Client: The site on this target, the phosphocarrier protein HPr from Silvimonas, mixes exposed hydrophobic side chains with positively charged ones. How does a binder cover the greasy surface while accommodating the charges? The starting point is a 93-residue minibinder.

Target: MHSETFVFTDEAGLHTRPAASLVQLARTLKAEILLQRAGKSAPATNLIKLMGLGIVQGDEVTILAEGEDAADAVRQVRELFGVTHG

Starting binder: SADAPLSPAERERLLEEVLQGVLAFRQAFKRRKAAEAGAEEVEIDYDSPEFVRDFKRFVRRMIRRNKKLYRIFRELFYGDYFSDEEWEEIKNQ

Backbone model:
């Protein structure tokens, strides 16, 4: 199991478009991925439950991945949401 | 057909249609549950039989109106609400 916690920075939060991007990414990965916020979790493959987490700008969000290539999966999800602009 | 390849531009337009529809459905469901509870807001149980039934009906209706949405809905929701048999049923309606 691999995990990473980061601060979500998108001012619109985890709304439909970024949640759909996560679902599409998660389907290409072998690891099983959960997103967690404030004691709630959702599979990265379930769009509606992801939206239901209520993630907004400034929230601490934890990525959990288990299975093959879990560390790489965590990195890719973090980069989808938390890539720092150069 | 429901399974035909989509150009990138067409795929993007259809994805937007699905996402707007899902957002609208979720908001309407949430408002109804809040009204039933006499509250301004409620937390939704996305595994409840009522939610699952209503969501599945919503998805079938959207795809009946525009069969090109089938592929997008399946990509976003396979394994969640519909069985494989139900997806084949929807594909062939």
């Amino acid at each position: 199991m691999h995990s990473e916690t980061f601060v979500f920075t998108d001012e619109a939060g985890l709304h439909t478009r970024p949640a759909a991007s996560l679902v599409q990414l998660a389907r290409t990965l072998k690891a099983e991925i959960l997103l967690q916020r404030a004691g709630k979790s959702a599979p990265a493959t379930n769009l509606i439950k992801l939206m239901g987490l209520g993630i907004v700008q400034g929230d601490e969000v934890t990525i959990l991945a288990e299975g093959e290539d879990a560390a790489d999966a965590v990195r890719q999800v973090r980069e989808l949401f938390g890539v720092t602009h150069g | 057909s429901a399974d035909a390849p989509l150009s990138p531009a067409e795929r993007e337009r259809l994805l937007e249609e699905v996402l707007q529809g899902v957002l609208a459905f979720r908001q309407a469901f949430k408002r109804r549950k809040a009204a039933e509870a006499g509250a301004e807001e409620v937390e939704i149980d996305y595994d409840s039989p009522e939610f699952v039934r209503d969501f599945k009906r919503f998805v079938r209706r959207m795809i009946r109106r525009n069969k090109k949405l089938y592929r997008i809905f399946r990509e976003l929701f396979y394994g969640d609400y519909f069985s494989d048999e139900e997806w084949e049923e929807i594909k062939n309606q």

Consultant: The binder's first helix lays L19 against target T16, R17 and A20, and L23 against target T16 and M51. Binder V22, Y46, F51, F55 and F77 gather around target I48. Salt bridges join binder E12 and E16 to target R17, binder E43 to target K40, and binder D47 to target K49. Every structure and binding outcome here is computed, with nothing measured.

Client: What happens with the binder replacements L19I and D47Y?

Consultant: Computed binding goes down sharply. The variant alters the leucine facing target T16, R17 and A20 and removes the loop charge paired with target K49. It has no reliable modelled position on the target, so its contacts cannot tell us which replacement matters.

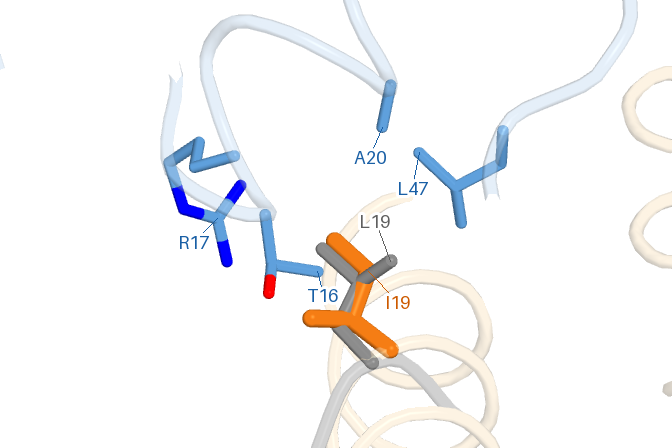
Binder L19I beside target T16, R17, A20 and L47, with the old side chain gray, the new one orange and target residues blue. Only one of the repeated predictions is pictured each time, with dashes for its possible hydrogen bonds; the discussion ignores those that don't recur across predictions.

Client: Back on the starting design, what about L19V with Y78N?

Consultant: That is a predicted loss. The shorter valine keeps target T16 but no longer reaches R17 or A20. In the loop after the third helix, N78 makes a backbone hydrogen bond with target R27, which tyrosine only grazes. Lost packing may outweigh that bond, though the two effects are not separated.

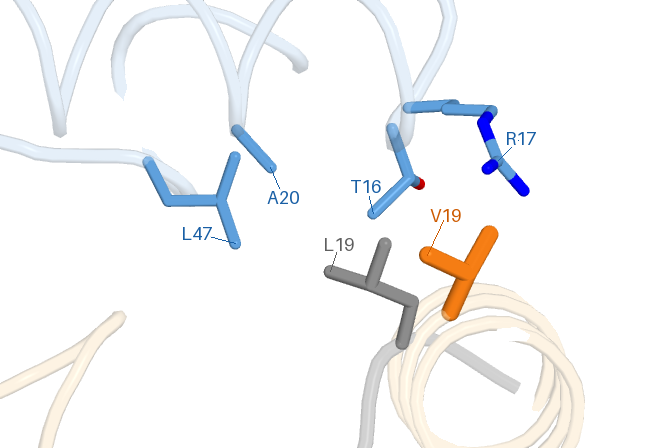
Binder L19V with target T16, R17, A20 and L47.

Client: And L76M with Y78P?

Consultant: Predicted affinity increases, and this becomes the running best. In the third helix, L76 meets target A20 and has a backbone hydrogen bond with R27. The longer, flexible methionine lies across target A20, V23, Q24 and L47, bonding backbone to backbone with L47. Proline rests against target R27 and T45.

Binder L19 and V22 also gain target L47, and binder F25 gains target I48, while binder E75 loses its backbone bond with target R27. The pair seems to seat the binder more fully on the hydrophobic patch.

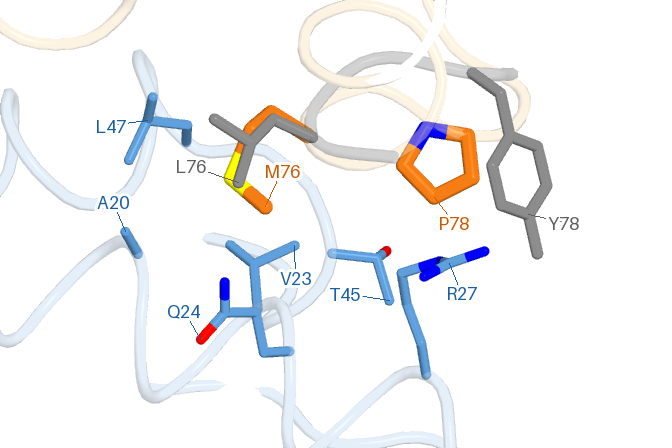
Binder L76M and Y78P with target A20, V23, Q24, R27, T45 and L47.

Client: Carrying those forward, how do V22F and P78T fare?

Consultant: They bring a large predicted loss. V22, in the first helix, touches target L47, I48 and M51, whereas phenylalanine misses L47. Threonine gives up proline's packing and only skims target T45. Binder L19, L23 and F25 lose hydrophobic contacts too, so the bulky ring may be propping the helix away.

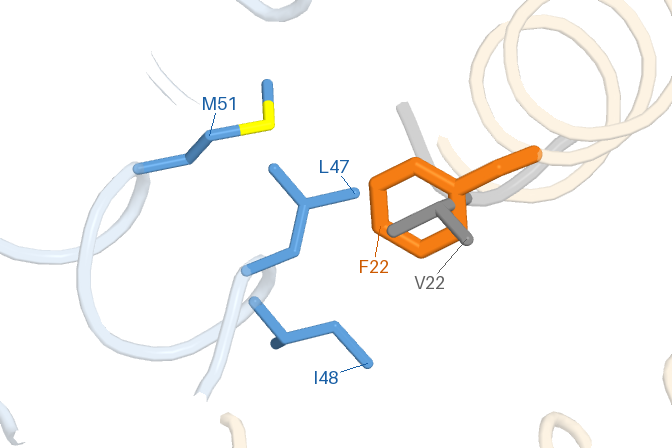
Binder V22F with target L47, I48 and M51.

Client: What if M76L restores the leucine, alongside P78V?

Consultant: Computed binding goes down. Leucine retains only target A20, and valine keeps target R27 without T45. The first helix also loses its recently gained contacts with target L47 and I48. This suggests that hydrophobic character alone is insufficient at these positions, and that reach or backbone shape matters.

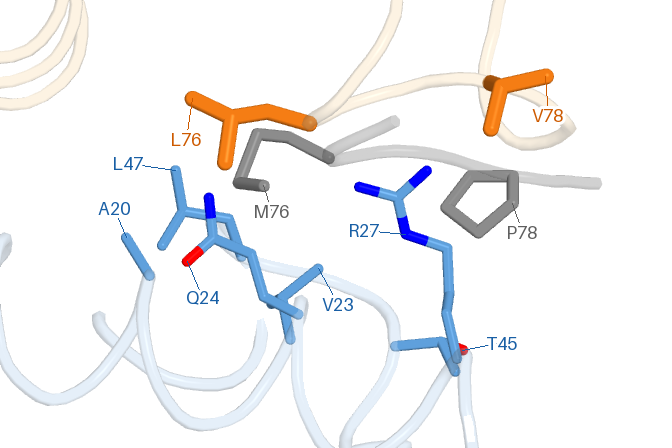
Binder M76L and P78V with target A20, V23, Q24, R27, T45 and L47.

Client: And M76L paired with E16V?

Consultant: Predicted affinity decreases steeply. Even with binder P78 present, leucine again reaches only target A20, which supports methionine as the source of the broader contact. Valine at 16 also cannot form glutamate's salt bridge with target R17, possibly adding to the cost.

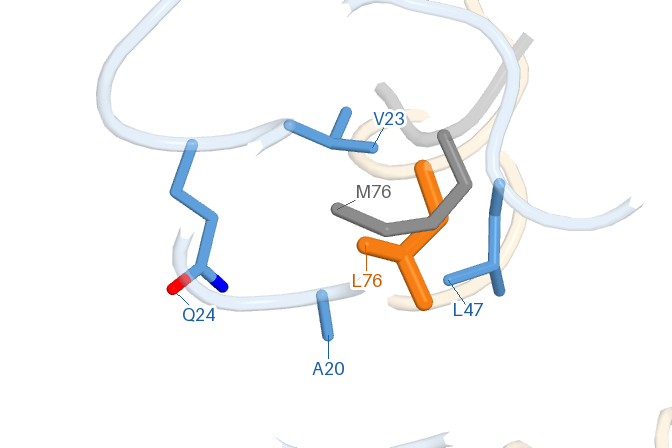
Binder M76L with target A20, V23, Q24 and L47.

Client: What do L15E and L23A do in the first helix?

Consultant: The predicted loss is large. L15 lightly brushes target R17, A20 and Q24, while glutamate finds no lasting partner. Alanine is too short to reproduce L23's packing against target T16 and M51. Binder M76 and D80 gain polar contacts with target R27, but these apparently cannot offset thinner coverage of target L47 and M51.

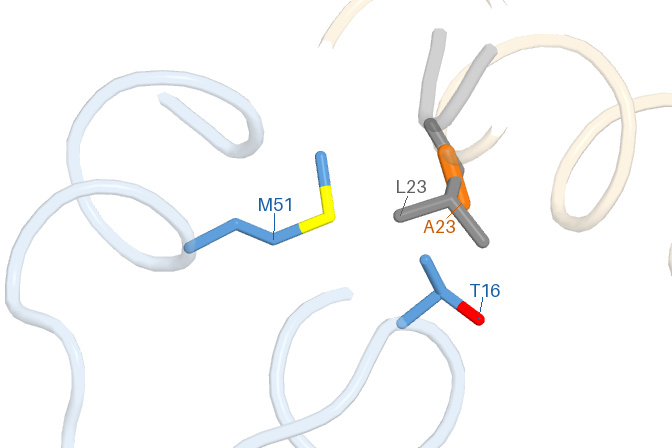
Binder L23A with target T16 and M51.

Client: How about E12S and E75P?

Consultant: Computed binding goes down a long way. Uncharged serine loses the salt bridge to target R17. Proline trades E75's packing against target R27 for a backbone hydrogen bond, and neighboring binder M76 slips off target A20. Either the missing charge or proline's strain on the third helix could be responsible.

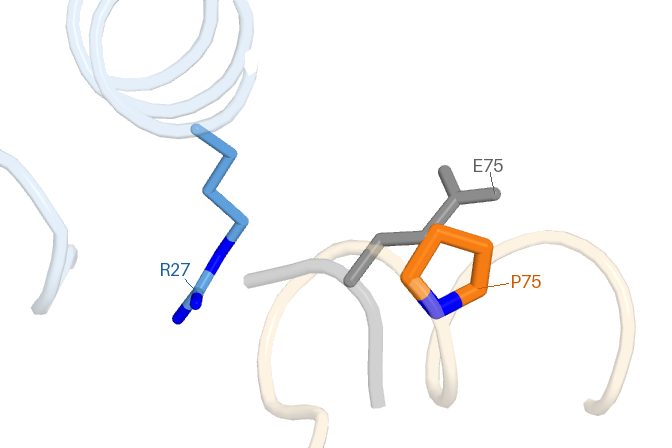
Binder E75P with target R27.

Client: Suppose the pair is E75W and D80N?

Consultant: Predicted affinity decreases greatly. Despite its size, tryptophan only grazes target Q24 and R27, where glutamate lies against R27. In the loop, D80's hydrogen bond to target N46 gives way to one from asparagine to the backbone of target T45. Binder V22 also loses target L47 and M51, hinting at a wider shift.

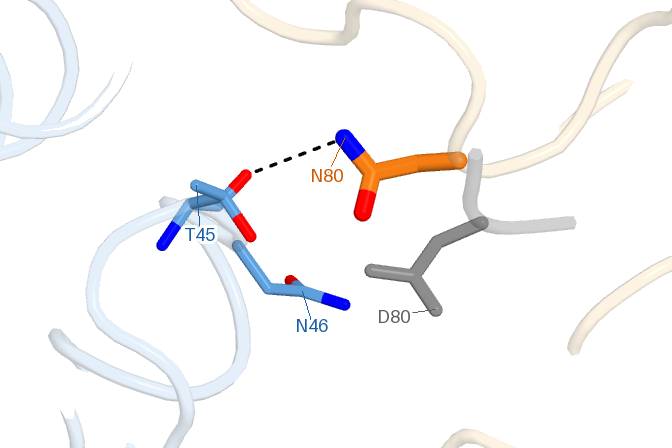
Binder D80N with target T45 and N46.

Client: What comes of L15N with L19Y?

Consultant: A large predicted loss follows. Tyrosine keeps target T16 and A20 but drops leucine's contacts with R17 and L47, and asparagine retains only a faint touch on target Q24. Binder L23 loses target T16 as well. A large polar ring may fit poorly at 19.

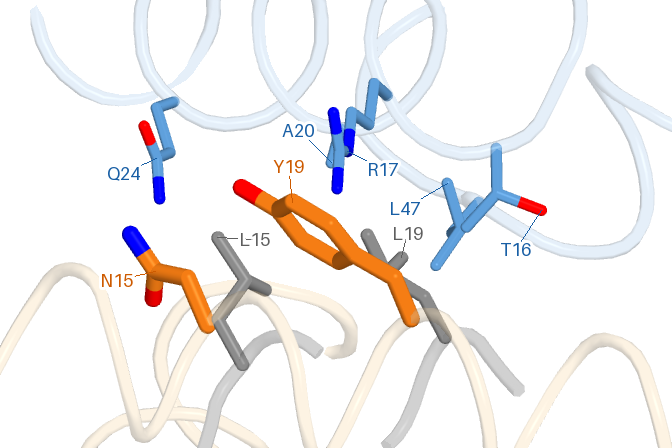
Binder L19Y and L15N with target T16, R17, A20, Q24 and L47.

Client: And L19G with F25L?

Consultant: Computed binding is essentially unchanged, so the running best stays. Glycine gives up leucine's packing and merely skims target T16 and M51, while L25 hardly reaches target I48, the phenylalanine's partner. Binder L15 picks up target T16, but binder E16 loses its salt bridge. The contacts do not explain why so much loss is tolerated.

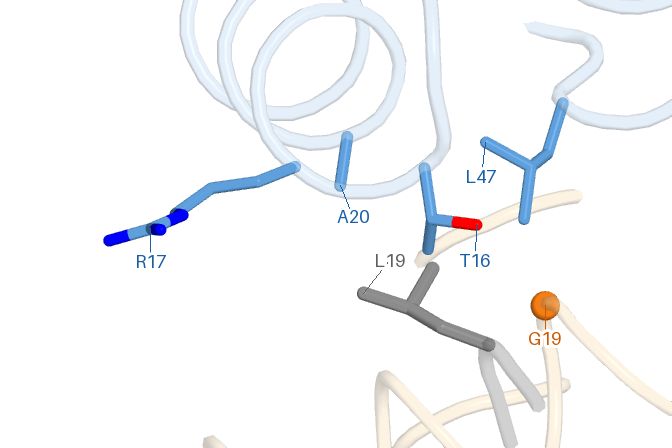
Binder L19G with target T16, R17, A20 and L47.

Client: What about replacing two phenylalanines, with F25I and F51L?

Consultant: Predicted affinity holds about level, and neither replacement is kept. Both rings touch target I48; I25 scarcely does, and L51, in the second helix, has no stable target contact. Compensation may come from binder R26 hydrogen bonding to the backbone of target M51 and binder Y81 meeting target N46.

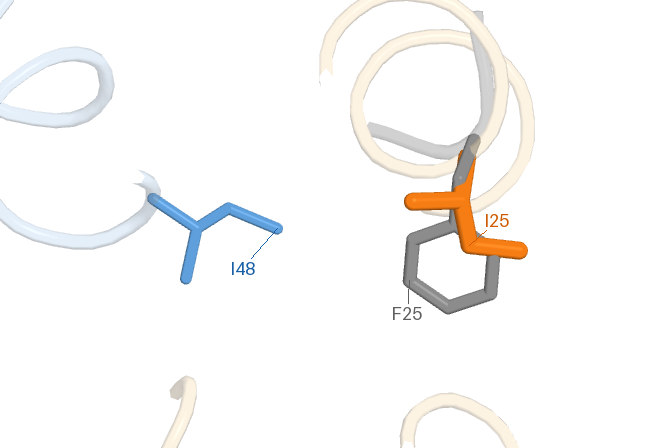
Binder F25I with target I48.

Client: How does L19I do with R26E?

Consultant: Computed binding goes down heavily. Isoleucine holds target T16 and R17 but loses A20 and L47. Further along the first helix, arginine's long chain spans target I48 and M51, whereas glutamate reaches only I48. Binder V22 loses target L47 and M51 too, so poorer hydrophobic coverage is a plausible cause.

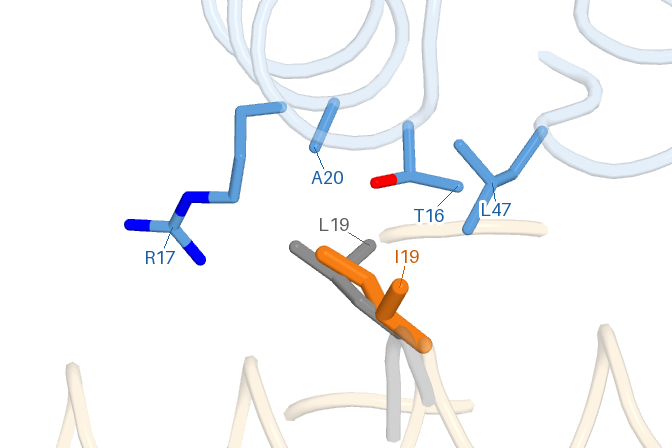
Binder L19I with target T16, R17, A20 and L47.

Client: And L19I with F51I?

Consultant: This variant also shows a large predicted loss. I19 keeps target T16 and A20 without R17 or L47, I51 leaves target I48, and binder M76 loses its backbone bond with target L47. Since the F51L variant tolerates losing the ring, suspicion falls on isoleucine, whose branching near the backbone may suit either helix poorly.

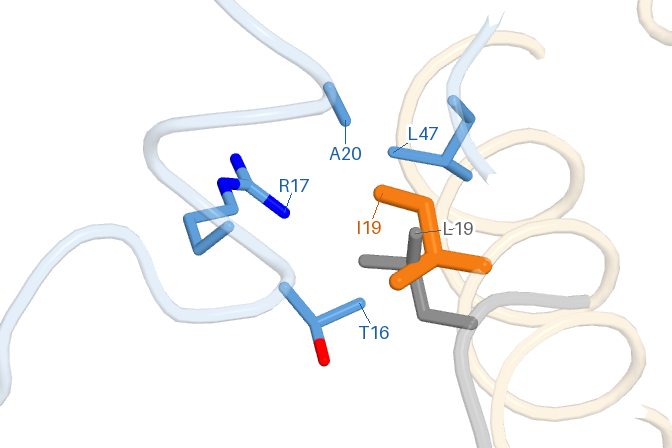
Binder L19I alongside target T16, R17, A20 and L47.

Client: What is the effect of R11E and F77Y?

Consultant: Predicted affinity decreases. In the first helix, glutamate loses arginine's glancing contact with target Q24. In the loop, tyrosine preserves phenylalanine's packing against target N46, L47 and I48 and adds a hydrogen bond to the I48 backbone. These contacts leave the result unexplained, although burying a hydroxyl or reversing a charge can carry a cost.

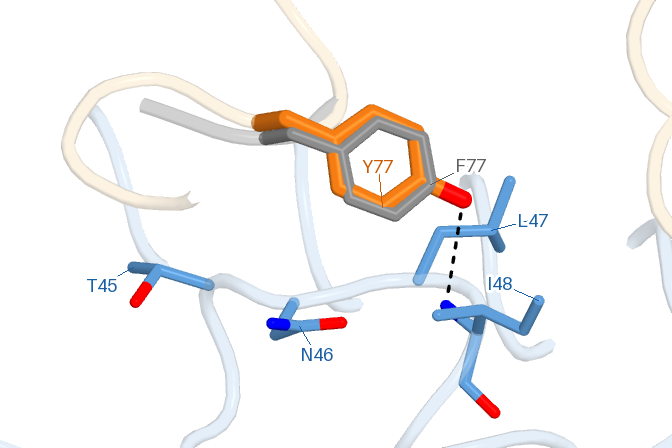
Binder F77Y with target T45, N46, L47 and I48.

Client: What about E12D with D80V?

Consultant: That gives a predicted gain, and both are kept. The shorter aspartate preserves the salt bridge to target R17 and adds a backbone hydrogen bond with it. Valine exchanges D80's hydrogen bond to target N46 for packing against T45 and N46. Nearby, binder P78 gains target V23 and binder Y81 gains target N46. Together these may outweigh the losses, which include binder D47's salt bridge to target K49, but neither replacement can be credited alone.

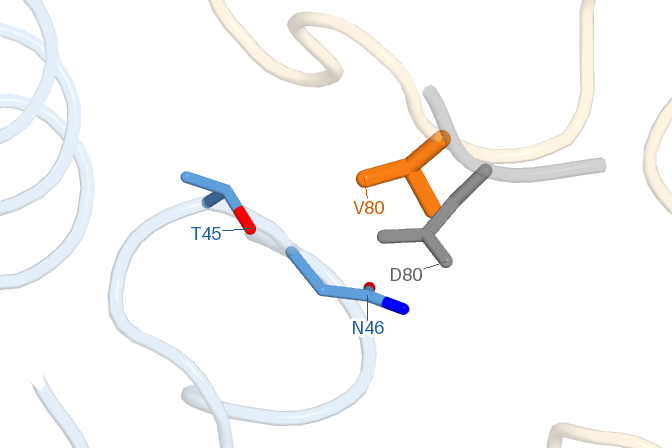
Binder D80V with target T45 and N46.

Client: Which design comes out best overall?

Consultant: The one carrying E12D, L76M, Y78P and D80V. Its predicted binding is far better than the starting design's, and its interface is modelled with confidence.

Final binder: SADAPLSPAERDRLLEEVLQGVLAFRQAFKRRKAAEAGAEEVEIDYDSPEFVRDFKRFVRRMIRRNKKLYRIFREMFPGVYFSDEEWEEIKNQ

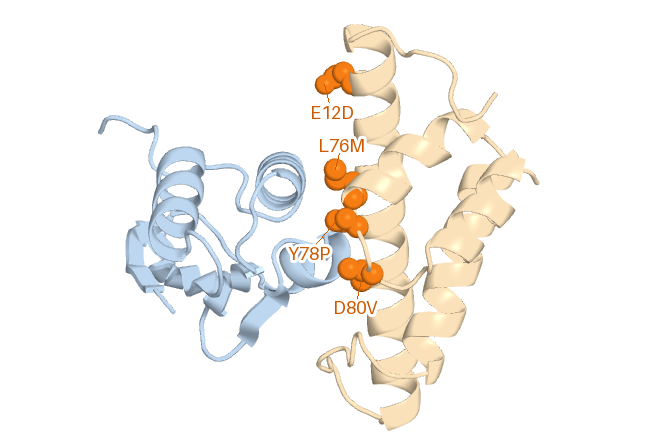
The final complex, with the target pale blue, the binder pale orange and side chains that differ from the start as orange spheres.

Client: So what does this target want from a binder?

Consultant: The predictions favor close hydrophobic coverage of target L47, I48 and M51 and the neighboring helix face at A20 and V23. On the binder, that means flexible methionine at 76, phenylalanine at 77, proline at 78 and a small nonpolar side chain at 80, supported by L19, V22, L23 and the long R26 in the first helix. Aromatic residues surround target I48, though binder F25 and F51 appear replaceable. For the charges, the favored design places acids at binder 12 and 16 against target R17, and at binder 43 against target K40.

The predictions disfavor variants with isoleucine, valine or tyrosine at binder 19, although one with glycine is tolerated. They also argue against a ring at 22, alanine at 23, leucine at 76, proline or tryptophan at 75, and neutral replacements at 12 or 16. Each warning rests on paired replacements, so it is tentative. Across these variants, an added hydrogen bond is no guarantee of a predicted gain, while both gains come with broader packing by binder residues 76 to 81.